# Reshaping a nanobody against an enterococcal cyclophilin-like domain

The target is a cyclophilin-like domain-containing protein from Enterococcus rotai: MNGIIENKRFHIELTPNSATKKMREHLPLNIRMADLNGNEKYAYLLEHLPTQREQVRRIEKGDVMLFGSNCLVIFYQTFSTNYSYTKIGKIKEVEQLDFMLETDAVNVLLTP

The binder is a nanobody, which starts as: QVQLVESGGGLVQAGGTLKLSCAASGSISSLNLMAWYRQAPGKQRELVASIISSGRTLYADSVKGRFTISKDNAENTLYLRMNSLKPEDTAVYYCKAAKKTELPIPEYWGQGTQVTVSS

Computed backbone of the complex, before any changes:
């Protein structure tokens, strides 16, 4: 899956599961993502996705997760968590994510 | 019913120092005071500094080395100490909090405090 975040191009390696299978049916997605905690951007999808929640214990920079059934999250920091997520994927160009620290919200276009 | 009130703004000469405070009140159980943002006229709101629950701090490059975020959990207050102020720091400063306990995640913003740095 490919992403454009504020005119920057990213490649997203999808985790094969029911959530990503359903999400691909809704591509392209054009969403505006808000900042949370200085370490993640999130947005609510119009459609709820199938979930396969797991305790990840550690979030890594570049992780893409589903929180609940409709909250898509892109993490731009690494930290420990007690929350459960459904894995969506991992951004390959993690070094290019640091600009997200200096922004409030970002426009994200996700494409096949 | 969460209220965030910023204070400590004002007019200051370039090179000066200010300390901003953000006091939380109301239904503050599980509230995380987490970040300072700023917005200059005609510009987008931007993140200035954040503090995560582990105590790790993050700063925008434009303020790194000059600003310090801190939190007093007993007082439910978030601080921003601003040193070596520049005219480019002129903005309304907002604090942000959230309750990361349920979905949708409730976010709270203060009304803001004006900081004006004269040359």
């Amino acid at each position: 899956m490919n992403g454009i975040i504020e005119n920057k191009r990213f490649h997203i390696e999808l985790t094969p599961n029911s959530a990503t299978k359903k999400m691909r049916e809704h591509l392209p997605l054009n969403i505006r993502m808000a900042d949370l905690n200085g370490n993640e951007k999130y947005a609510y999808l119009l459609e709820h996705l199938p979930t396969q929640r797991e305790q990840v214990r550690r979030i890594e920079k570049g992780d893409v997760m589903l929180f609940g059934s409709n909250c898509l999250v892109i993490f731009y920091q690494t930290f420990s968590t007690n929350y459960s997520y459904t894995k969506i994927g991992k951004i390959k160009e993690v070094e290019q994510l640091d600009f997200m620290l200096e922004t409030d919200a970002v426009n994200v276009l996700l494409t096949p | 019913q969460v209220q965030l009130v910023e204070s400590g703004g004002g007019l200051v000469q370039a090179g000066g120092t200010l300390k901003l405070s953000c006091a939380a009140s109301g239904s503050i159980s599980s509230l995380n005071l987490m970040a300072w943002y700023r917005q200059a006229p005609g510009k987008q709101r931007e993140l200035v500094a954040s503090i995560i629950s582990s105590g790790r701090t993050l700063y925008a490059d434009s303020v790194k080395g000059r600003f310090t975020i801190s939190k007093d959990n007993a007082e439910n207050t978030l601080y921003l100490r601003m040193n070596s102020l520049k005219p480019e720091d002129t903005a309304v400063y907002y604090c942000k909090a959230a309750k990361k306990t349920e979905l949708p995640i409730p976010e709270y913003w203060g009304q803001g405090t004006q900081v004006t740095v004269s040359s």

The site on the target spans strand residues such as Leu36, Glu40, Tyr42, Tyr44 and Phe67, loop residues such as Asn37, Arg53, Tyr83 and Asp104, and helical Leu101 and Glu102. Numbering runs sequentially along each chain, not by an antibody scheme.

All structures and binding outcomes here are computed, not measured. Each step changes the binder and is compared with the incumbent, the leading design at that point.

## Step 1: Met34→Asn, Leu58→Asn

Two hydrophobic residues, in CDR1 and CDR2, become polar. The starting design cannot be placed reliably on the target, so neither has known contacts. The predicted effect on binding is unfavorable. The variant's placement is also uncertain, leaving no contacts to explain why.

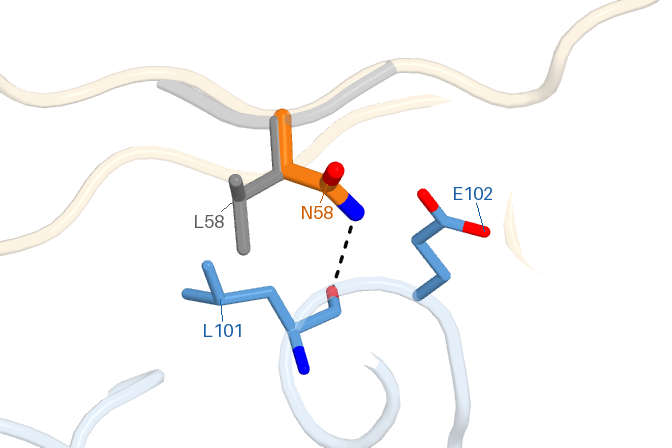
Leu58→Asn near target Leu101 and Glu102, with the old binder overlaid on the new pose, the old side chain gray, the new orange and target residues blue. Throughout, dashed lines are the polar contacts of just the one model drawn; the text goes by what most predictions agree on, which may be fewer bonds.

## Step 2: Pro104→Leu, Glu107→Tyr

Both changes add bulk to CDR3, where contacts are likewise unknown. Predicted binding by the variant trails that of the incumbent. Again no trustworthy pose emerges, and the starting design stays.

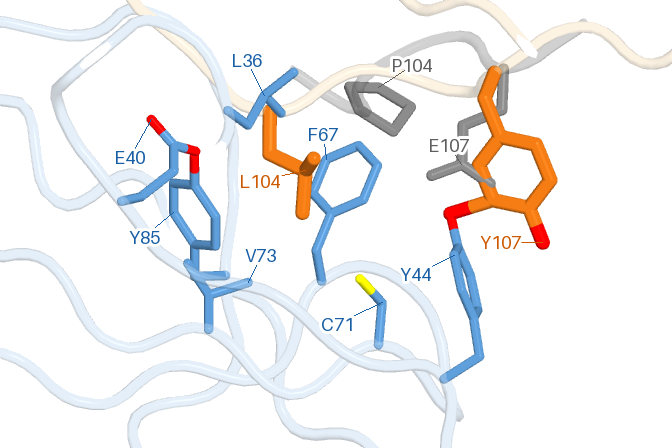
Pro104→Leu and Glu107→Tyr near target Tyr44, Phe67 and Tyr85, with the old binder overlaid on the new pose.

## Step 3: Pro104→Ala

The same CDR3 proline, with no established partner, becomes alanine. Predicted affinity is greatly improved, and this variant becomes the incumbent. A credible pose appears, with Ala104 brushing target Tyr44 and Phe67. Such light contact suggests an indirect benefit: removing proline's ring may let the loop adopt a shape that fits.

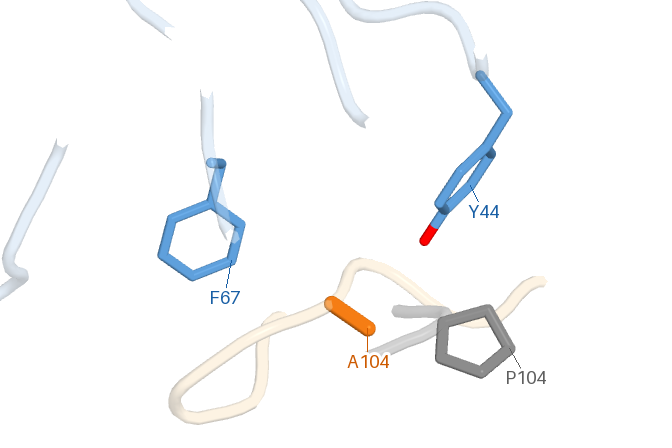
Pro104→Ala beside target Tyr44 and Phe67.

## Step 4: Thr101→Gln, Leu103→Trp

In CDR3, Thr101 grazes target Phe67 and Tyr83, while Leu103 rests against target Arg53 and Gly68. The computed verdict on enlarging both is strongly unfavorable. The pose becomes unreliable. Crowding is plausible, but either change could be responsible.

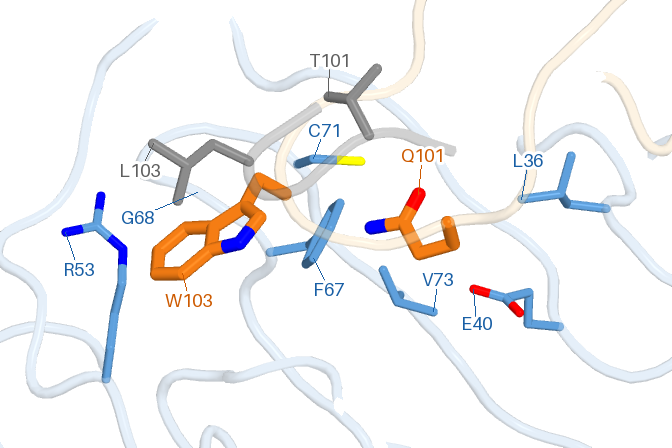
Leu103→Trp and Thr101→Gln near target Arg53, Phe67 and Gly68, with the variant overlaid on the earlier pose.

## Step 5: Leu103→Glu

An acid replaces the leucine lying against target Arg53 and Gly68. Modelled binding resembles that of the incumbent, which stays. Glu103 only skims target Arg53, Phe67 and Gly68, forming no salt bridge. Leucine's packing appears dispensable in this setting.

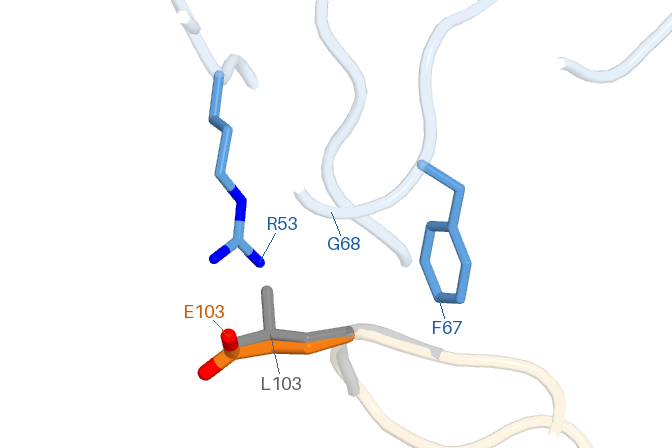
Leu103→Glu beside target Arg53, Phe67 and Gly68.

## Step 6: Ala104→Gly

This removes the methyl group of a residue lightly touching target Tyr44 and Phe67. Expected affinity is reduced. Gly104 keeps both light contacts; binder Lys100 gains packing with target Tyr85, but Leu103 loses its packing with target Arg53. Glycine may leave the loop too flexible.

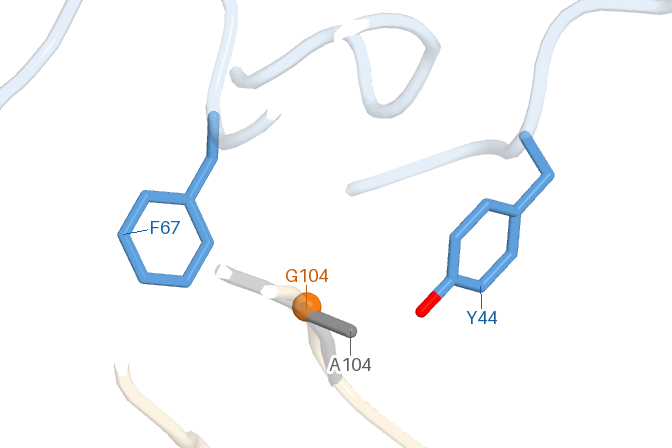
Ala104→Gly beside target Tyr44 and Phe67.

## Step 7: Leu33→Ile, Ile52→Met, Lys100→His, Ala104→Ile

Leu33 in CDR1 grazes target Asp35 and Leu36, Ile52 in CDR2 leans on target Asn37, and Ala104 brushes target Tyr44 and Phe67. Lys100 in CDR3 lies against the target's Leu36, Phe67 and Tyr83, with a salt bridge to its Glu40 and a hydrogen bond to its Tyr85.

The predicted effect is strongly unfavorable, and no dependable pose remains. Histidine lacks lysine's reach and steady charge, making it a suspect, though nothing isolates it.

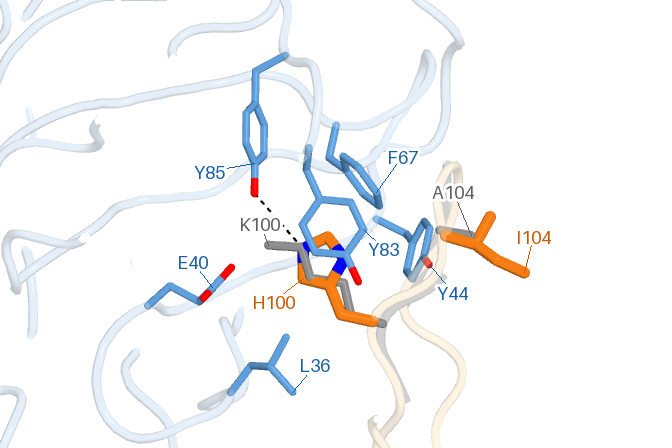
Lys100→His and Ala104→Ile among target Leu36, Glu40, Tyr44, Phe67, Tyr83 and Tyr85.

## Step 8: Ile52→Met, Ile105→Glu

Ile52 contacts target Asn37. Ile105, in CDR3, nestles among the target's Leu36, Tyr42, Phe67 and Cys71, and makes a backbone hydrogen bond with its Tyr44. Predicted binding falls far behind the incumbent's, and placement becomes uncertain. Burying a charge in this hydrophobic patch is probably costly, although Met52 also appears in the previous setback.

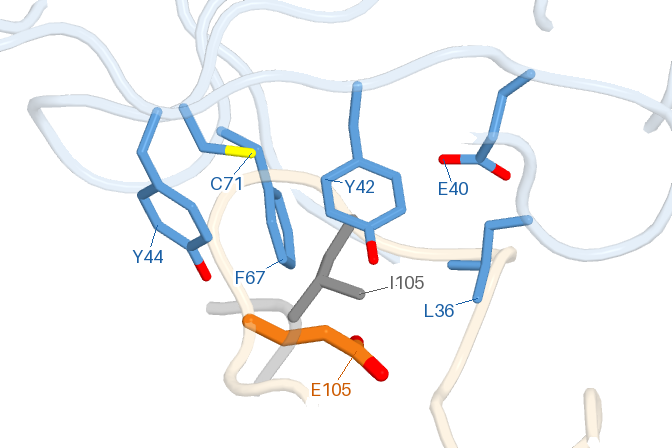
Ile105→Glu among target Leu36, Tyr42, Tyr44, Phe67 and Cys71, with the variant overlaid on the earlier pose.

## Step 9: Asn32→Ser

Asn32 in CDR1 sits against target Leu36 and Asn37, hydrogen-bonding to the latter. Predicted affinity is essentially unchanged, so the incumbent stays. Ser32 only grazes target Asn37, but other binder residues may compensate: Met34 meets target Leu36, Ile52 meets target Gly38, and Ser53 gains a backbone hydrogen bond with target Asn37.

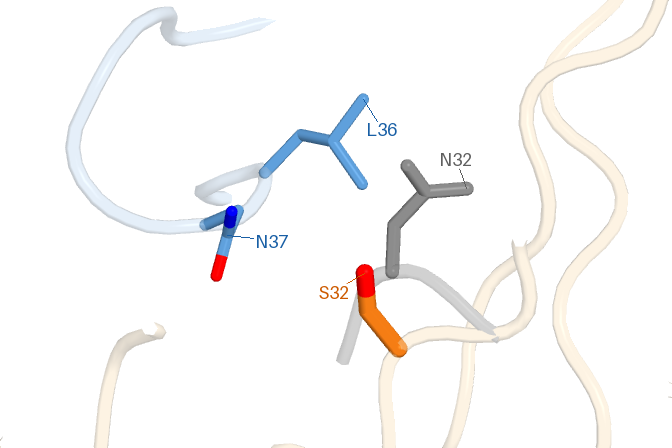
Asn32→Ser beside target Leu36 and Asn37.

## Step 10: Leu58→Tyr, Ile105→Leu

Leu58 in CDR2 lies along target Glu102, Thr103 and Asp104, while Ile105 occupies the hydrophobic patch around target Phe67. The computed call is strongly unfavorable, with no convincing pose. Tyrosine may be too large, or the patch may need isoleucine's particular branching; this pair cannot tell us which.

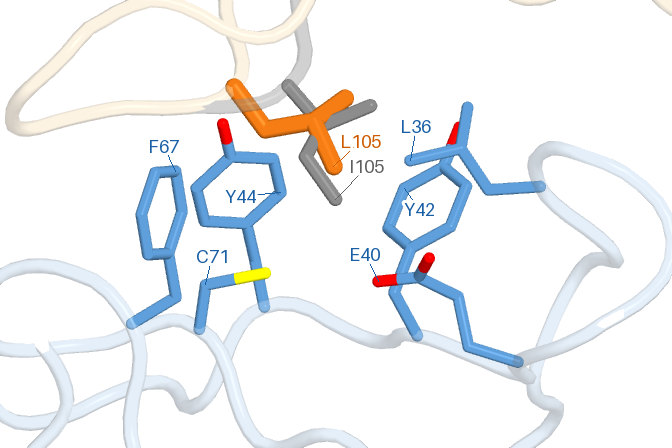
Ile105→Leu among target Leu36, Tyr42, Tyr44, Phe67 and Cys71.

## Step 11: Ile52→Thr, Ser54→Arg, Arg56→Asn, Lys96→Arg

In CDR2, Ile52 contacts target Asn37, Ser54 has no lasting partner, and Arg56 skims target Gly38, Tyr76 and Leu101. Lys96 in CDR3 grazes target Ala34 and Tyr42. Predicted binding surpasses that of the incumbent, and all four changes carry forward.

Thr52 now settles against target Gly38, Arg54 against target Gln77, and Asn56 against target Leu101. Arg96 keeps lysine's light contacts, while Asn32 loses its hydrogen bond to target Asn37. A closer CDR2 fit may explain the gain, but no single change earns the credit.

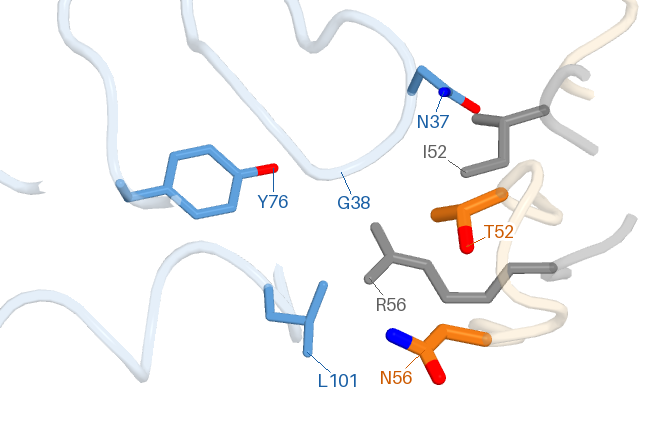
Ile52→Thr and Arg56→Asn near target Asn37, Gly38, Tyr76 and Leu101.

## Step 12: Thr101→Glu

A charge replaces the threonine that brushes target Phe67 and Tyr83. Modelled affinity is sharply reduced. The pose shifts, and Glu101 finds no consistent partner. In this version of the binder, the acid may disturb how CDR3 sits, though the contacts do not reveal how.

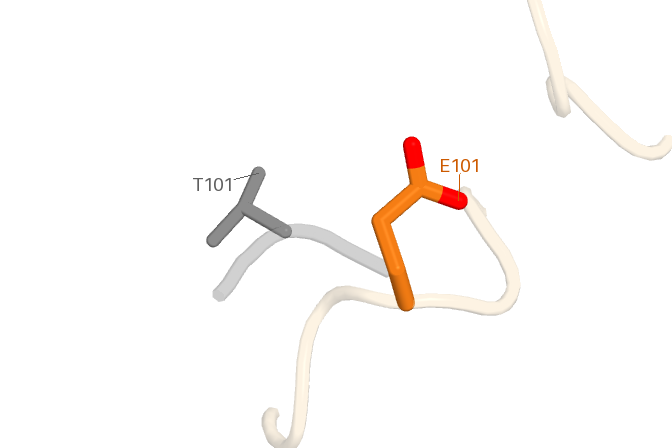
Thr101→Glu, with the old binder overlaid on the new pose and no target residue close enough to draw.

## Step 13: Leu103→Glu

The change from step 5 returns in the current incumbent, where Leu103 only skims target Arg53, Phe67 and Gly68. Its predicted effect is unfavorable. Glu103 forms a salt bridge with target Arg53 and Asn32 regains its hydrogen bond to target Asn37, but Arg54 loses its packing with target Gln77. An exposed salt bridge may barely repay the cost of shedding water.

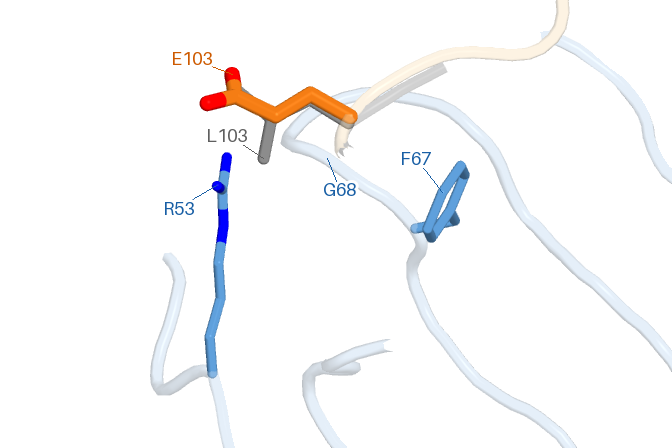
Leu103→Glu beside target Arg53, Phe67 and Gly68.

## Step 14: Arg54→Leu, Arg96→Gln, Ala104→Pro, Glu107→Gly

Arg54 rests on target Gln77, Arg96 grazes target Ala34 and Tyr42, Ala104 brushes target Tyr44 and Phe67, and Glu107 hydrogen-bonds to target Tyr42. Predicted binding trails the incumbent's by a wide margin, and the pose is again doubtful. Given step 3, restoring proline is a likely cause, though the other changes may contribute.

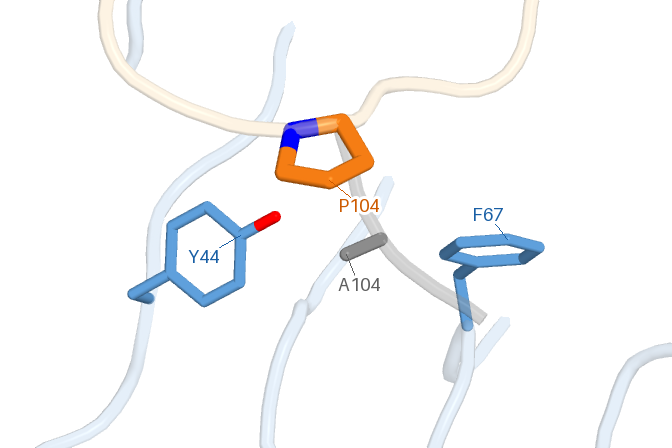
Ala104→Pro beside target Tyr44 and Phe67.

## Step 15: Leu33→Gly, Arg54→Lys

Leu33 now has no persistent contact, while Arg54 lies against target Gln77. Expected affinity is improved, making this the incumbent. Gly33 forms a backbone hydrogen bond with target Asn37, and Lys54 has no regular partner. Glycine may let CDR1 approach the target loop more closely, but the two changes are not tested separately.

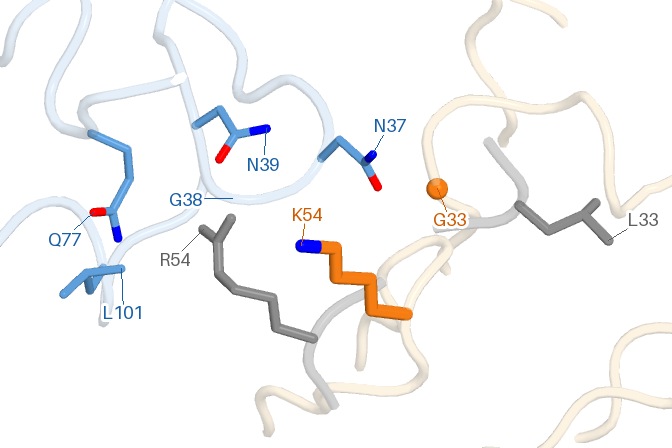
Arg54→Lys and Leu33→Gly near target Asn37, Gly38, Asn39 and Gln77.

## Step 16: Ser53→Tyr, Leu58→Asn, Glu102→Met, Leu103→Phe

In CDR2, Ser53 hydrogen-bonds to target Asn37 through both backbone and side-chain contacts, and Leu58 lies against target Glu102 and Thr103. In CDR3, the binder's own Glu102 grazes target Phe67 and Tyr83, and Leu103 rests on target Arg53 and Gly68.

The computed verdict is strongly unfavorable, and the binder cannot be placed with confidence. Aromatic rings may crowd positions 53 and 103, but the cause is unresolved.

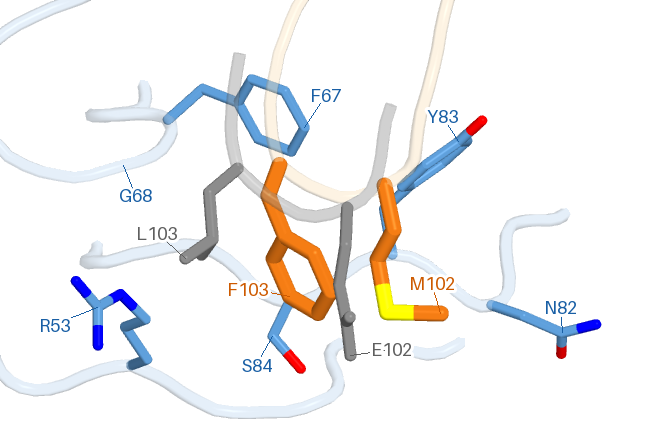
Leu103→Phe and Glu102→Met near target Arg53, Phe67, Gly68 and Tyr83, with the variant overlaid on the earlier pose.

## Step 17: Lys100→Arg

Lys100 lies against the target's Leu36, Phe67 and Tyr83, pairs with its Glu40, and hydrogen-bonds to its Tyr85 and, through the backbone, Tyr83. Predicted binding resembles that of the incumbent, so lysine stays. Arg100 keeps the salt bridge, aromatic packing and Tyr85 bond, but loses the Leu36 contact and backbone bond. Either long, positive side chain seems to serve.

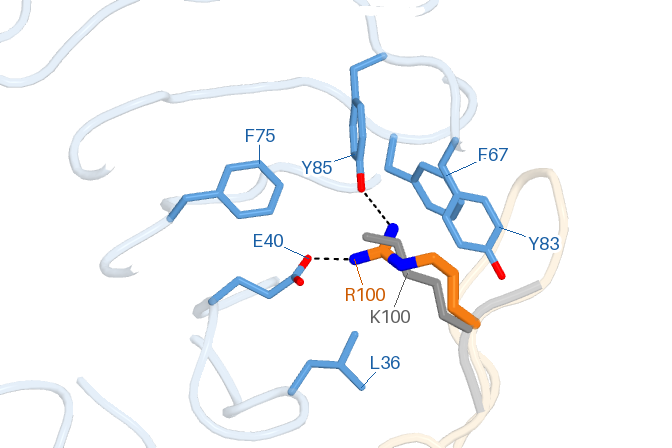
Lys100→Arg among target Leu36, Glu40, Phe67, Tyr83 and Tyr85.

## Step 18: Thr101→Glu, Leu103→Glu

The changes from steps 12 and 13 come together, now alongside Gly33 and Lys54. Beforehand, Thr101 brushes target Phe67 and Tyr83, and Leu103 rests on target Arg53 and Gly68. Predicted affinity is improved, and both changes carry forward.

Glu101 keeps threonine's light contacts, while Glu103 forms a salt bridge with target Arg53 and holds the packing with target Gly68. Having both may help, yet neither change helped alone earlier. The benefit probably depends on the pairing, the surrounding sequence, or both.

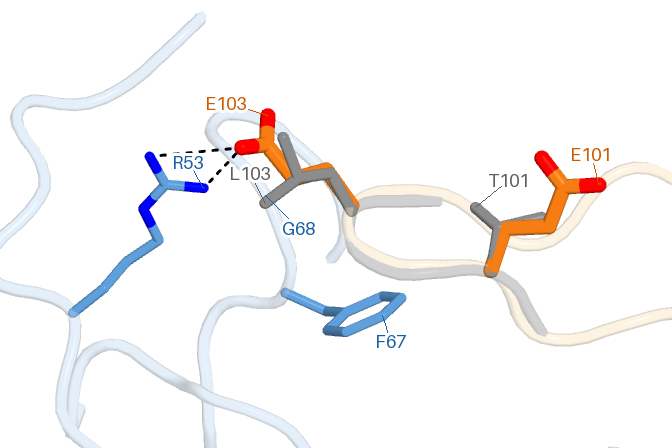
Leu103→Glu and Thr101→Glu near target Arg53, Phe67 and Gly68.

## Step 19: Asn32→Trp, Arg96→Leu

Asn32 sits against target Leu36 and Asn37, and Arg96 now hydrogen-bonds to target Tyr42. The predicted effect is strongly unfavorable, leaving no reliable pose. Tryptophan may overfill a spot that accepts serine, and leucine cannot supply arginine's hydrogen bond; either could matter.

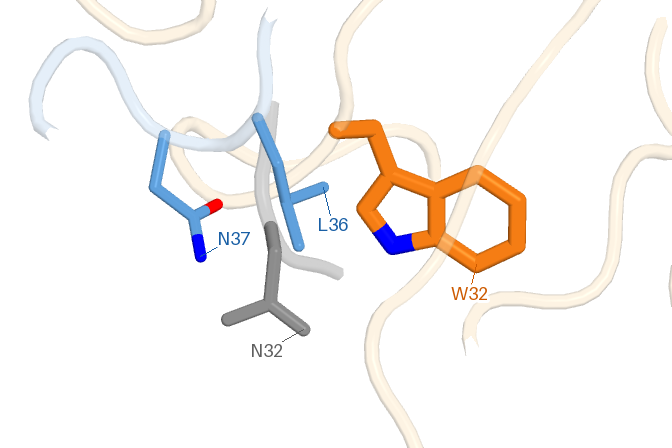
Asn32→Trp beside target Leu36 and Asn37.

## What this target wants from a binder

The best design overall comes from step 18: QVQLVESGGGLVQAGGTLKLSCAASGSISSLNGMAWYRQAPGKQRELVASITSKGNTLYADSVKGRFTISKDNAENTLYLRMNSLKPEDTAVYYCRAAKKEEEAIPEYWGQGTQVTVSS

It carries Leu33→Gly, Ile52→Thr, Ser54→Lys, Arg56→Asn, Lys96→Arg, Thr101→Glu, Leu103→Glu and Pro104→Ala. Its modelled interface is confident, and its predicted binding far exceeds the starting design's.

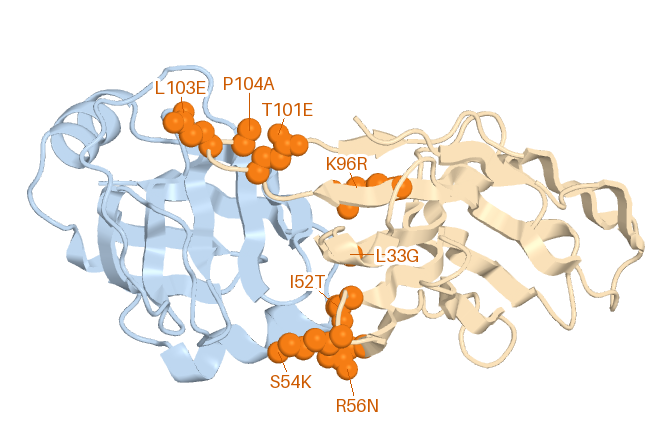
The final complex, with the target pale blue, the binder pale orange and side chains that differ from the start as orange spheres.

In CDR3, the predictions favor a long, positive side chain at 100, reaching past target aromatics to Glu40, and isoleucine at 105 against target Leu36, Tyr42 and Phe67. Alanine at 104 has the clearest individual support. Arg96 and Glu107 supply hydrogen bonds to target Tyr42. Glutamate at 103 pairs with target Arg53, but is favored only alongside Glu101 in the final sequence.

Around target Asn37, the predictions favor small or polar binder residues: Asn32, Gly33, Thr52 and Ser53. Leu58 rests against target Glu102, while framework Tyr37 and Leu47 contact target Asp104, the tyrosine with a hydrogen bond.

The predictions disfavor proline or glycine at 104. Aromatics at 32, 53, 58 or 103, histidine at 100, and replacements for Ile105 also warrant caution, although each was tried only alongside other changes.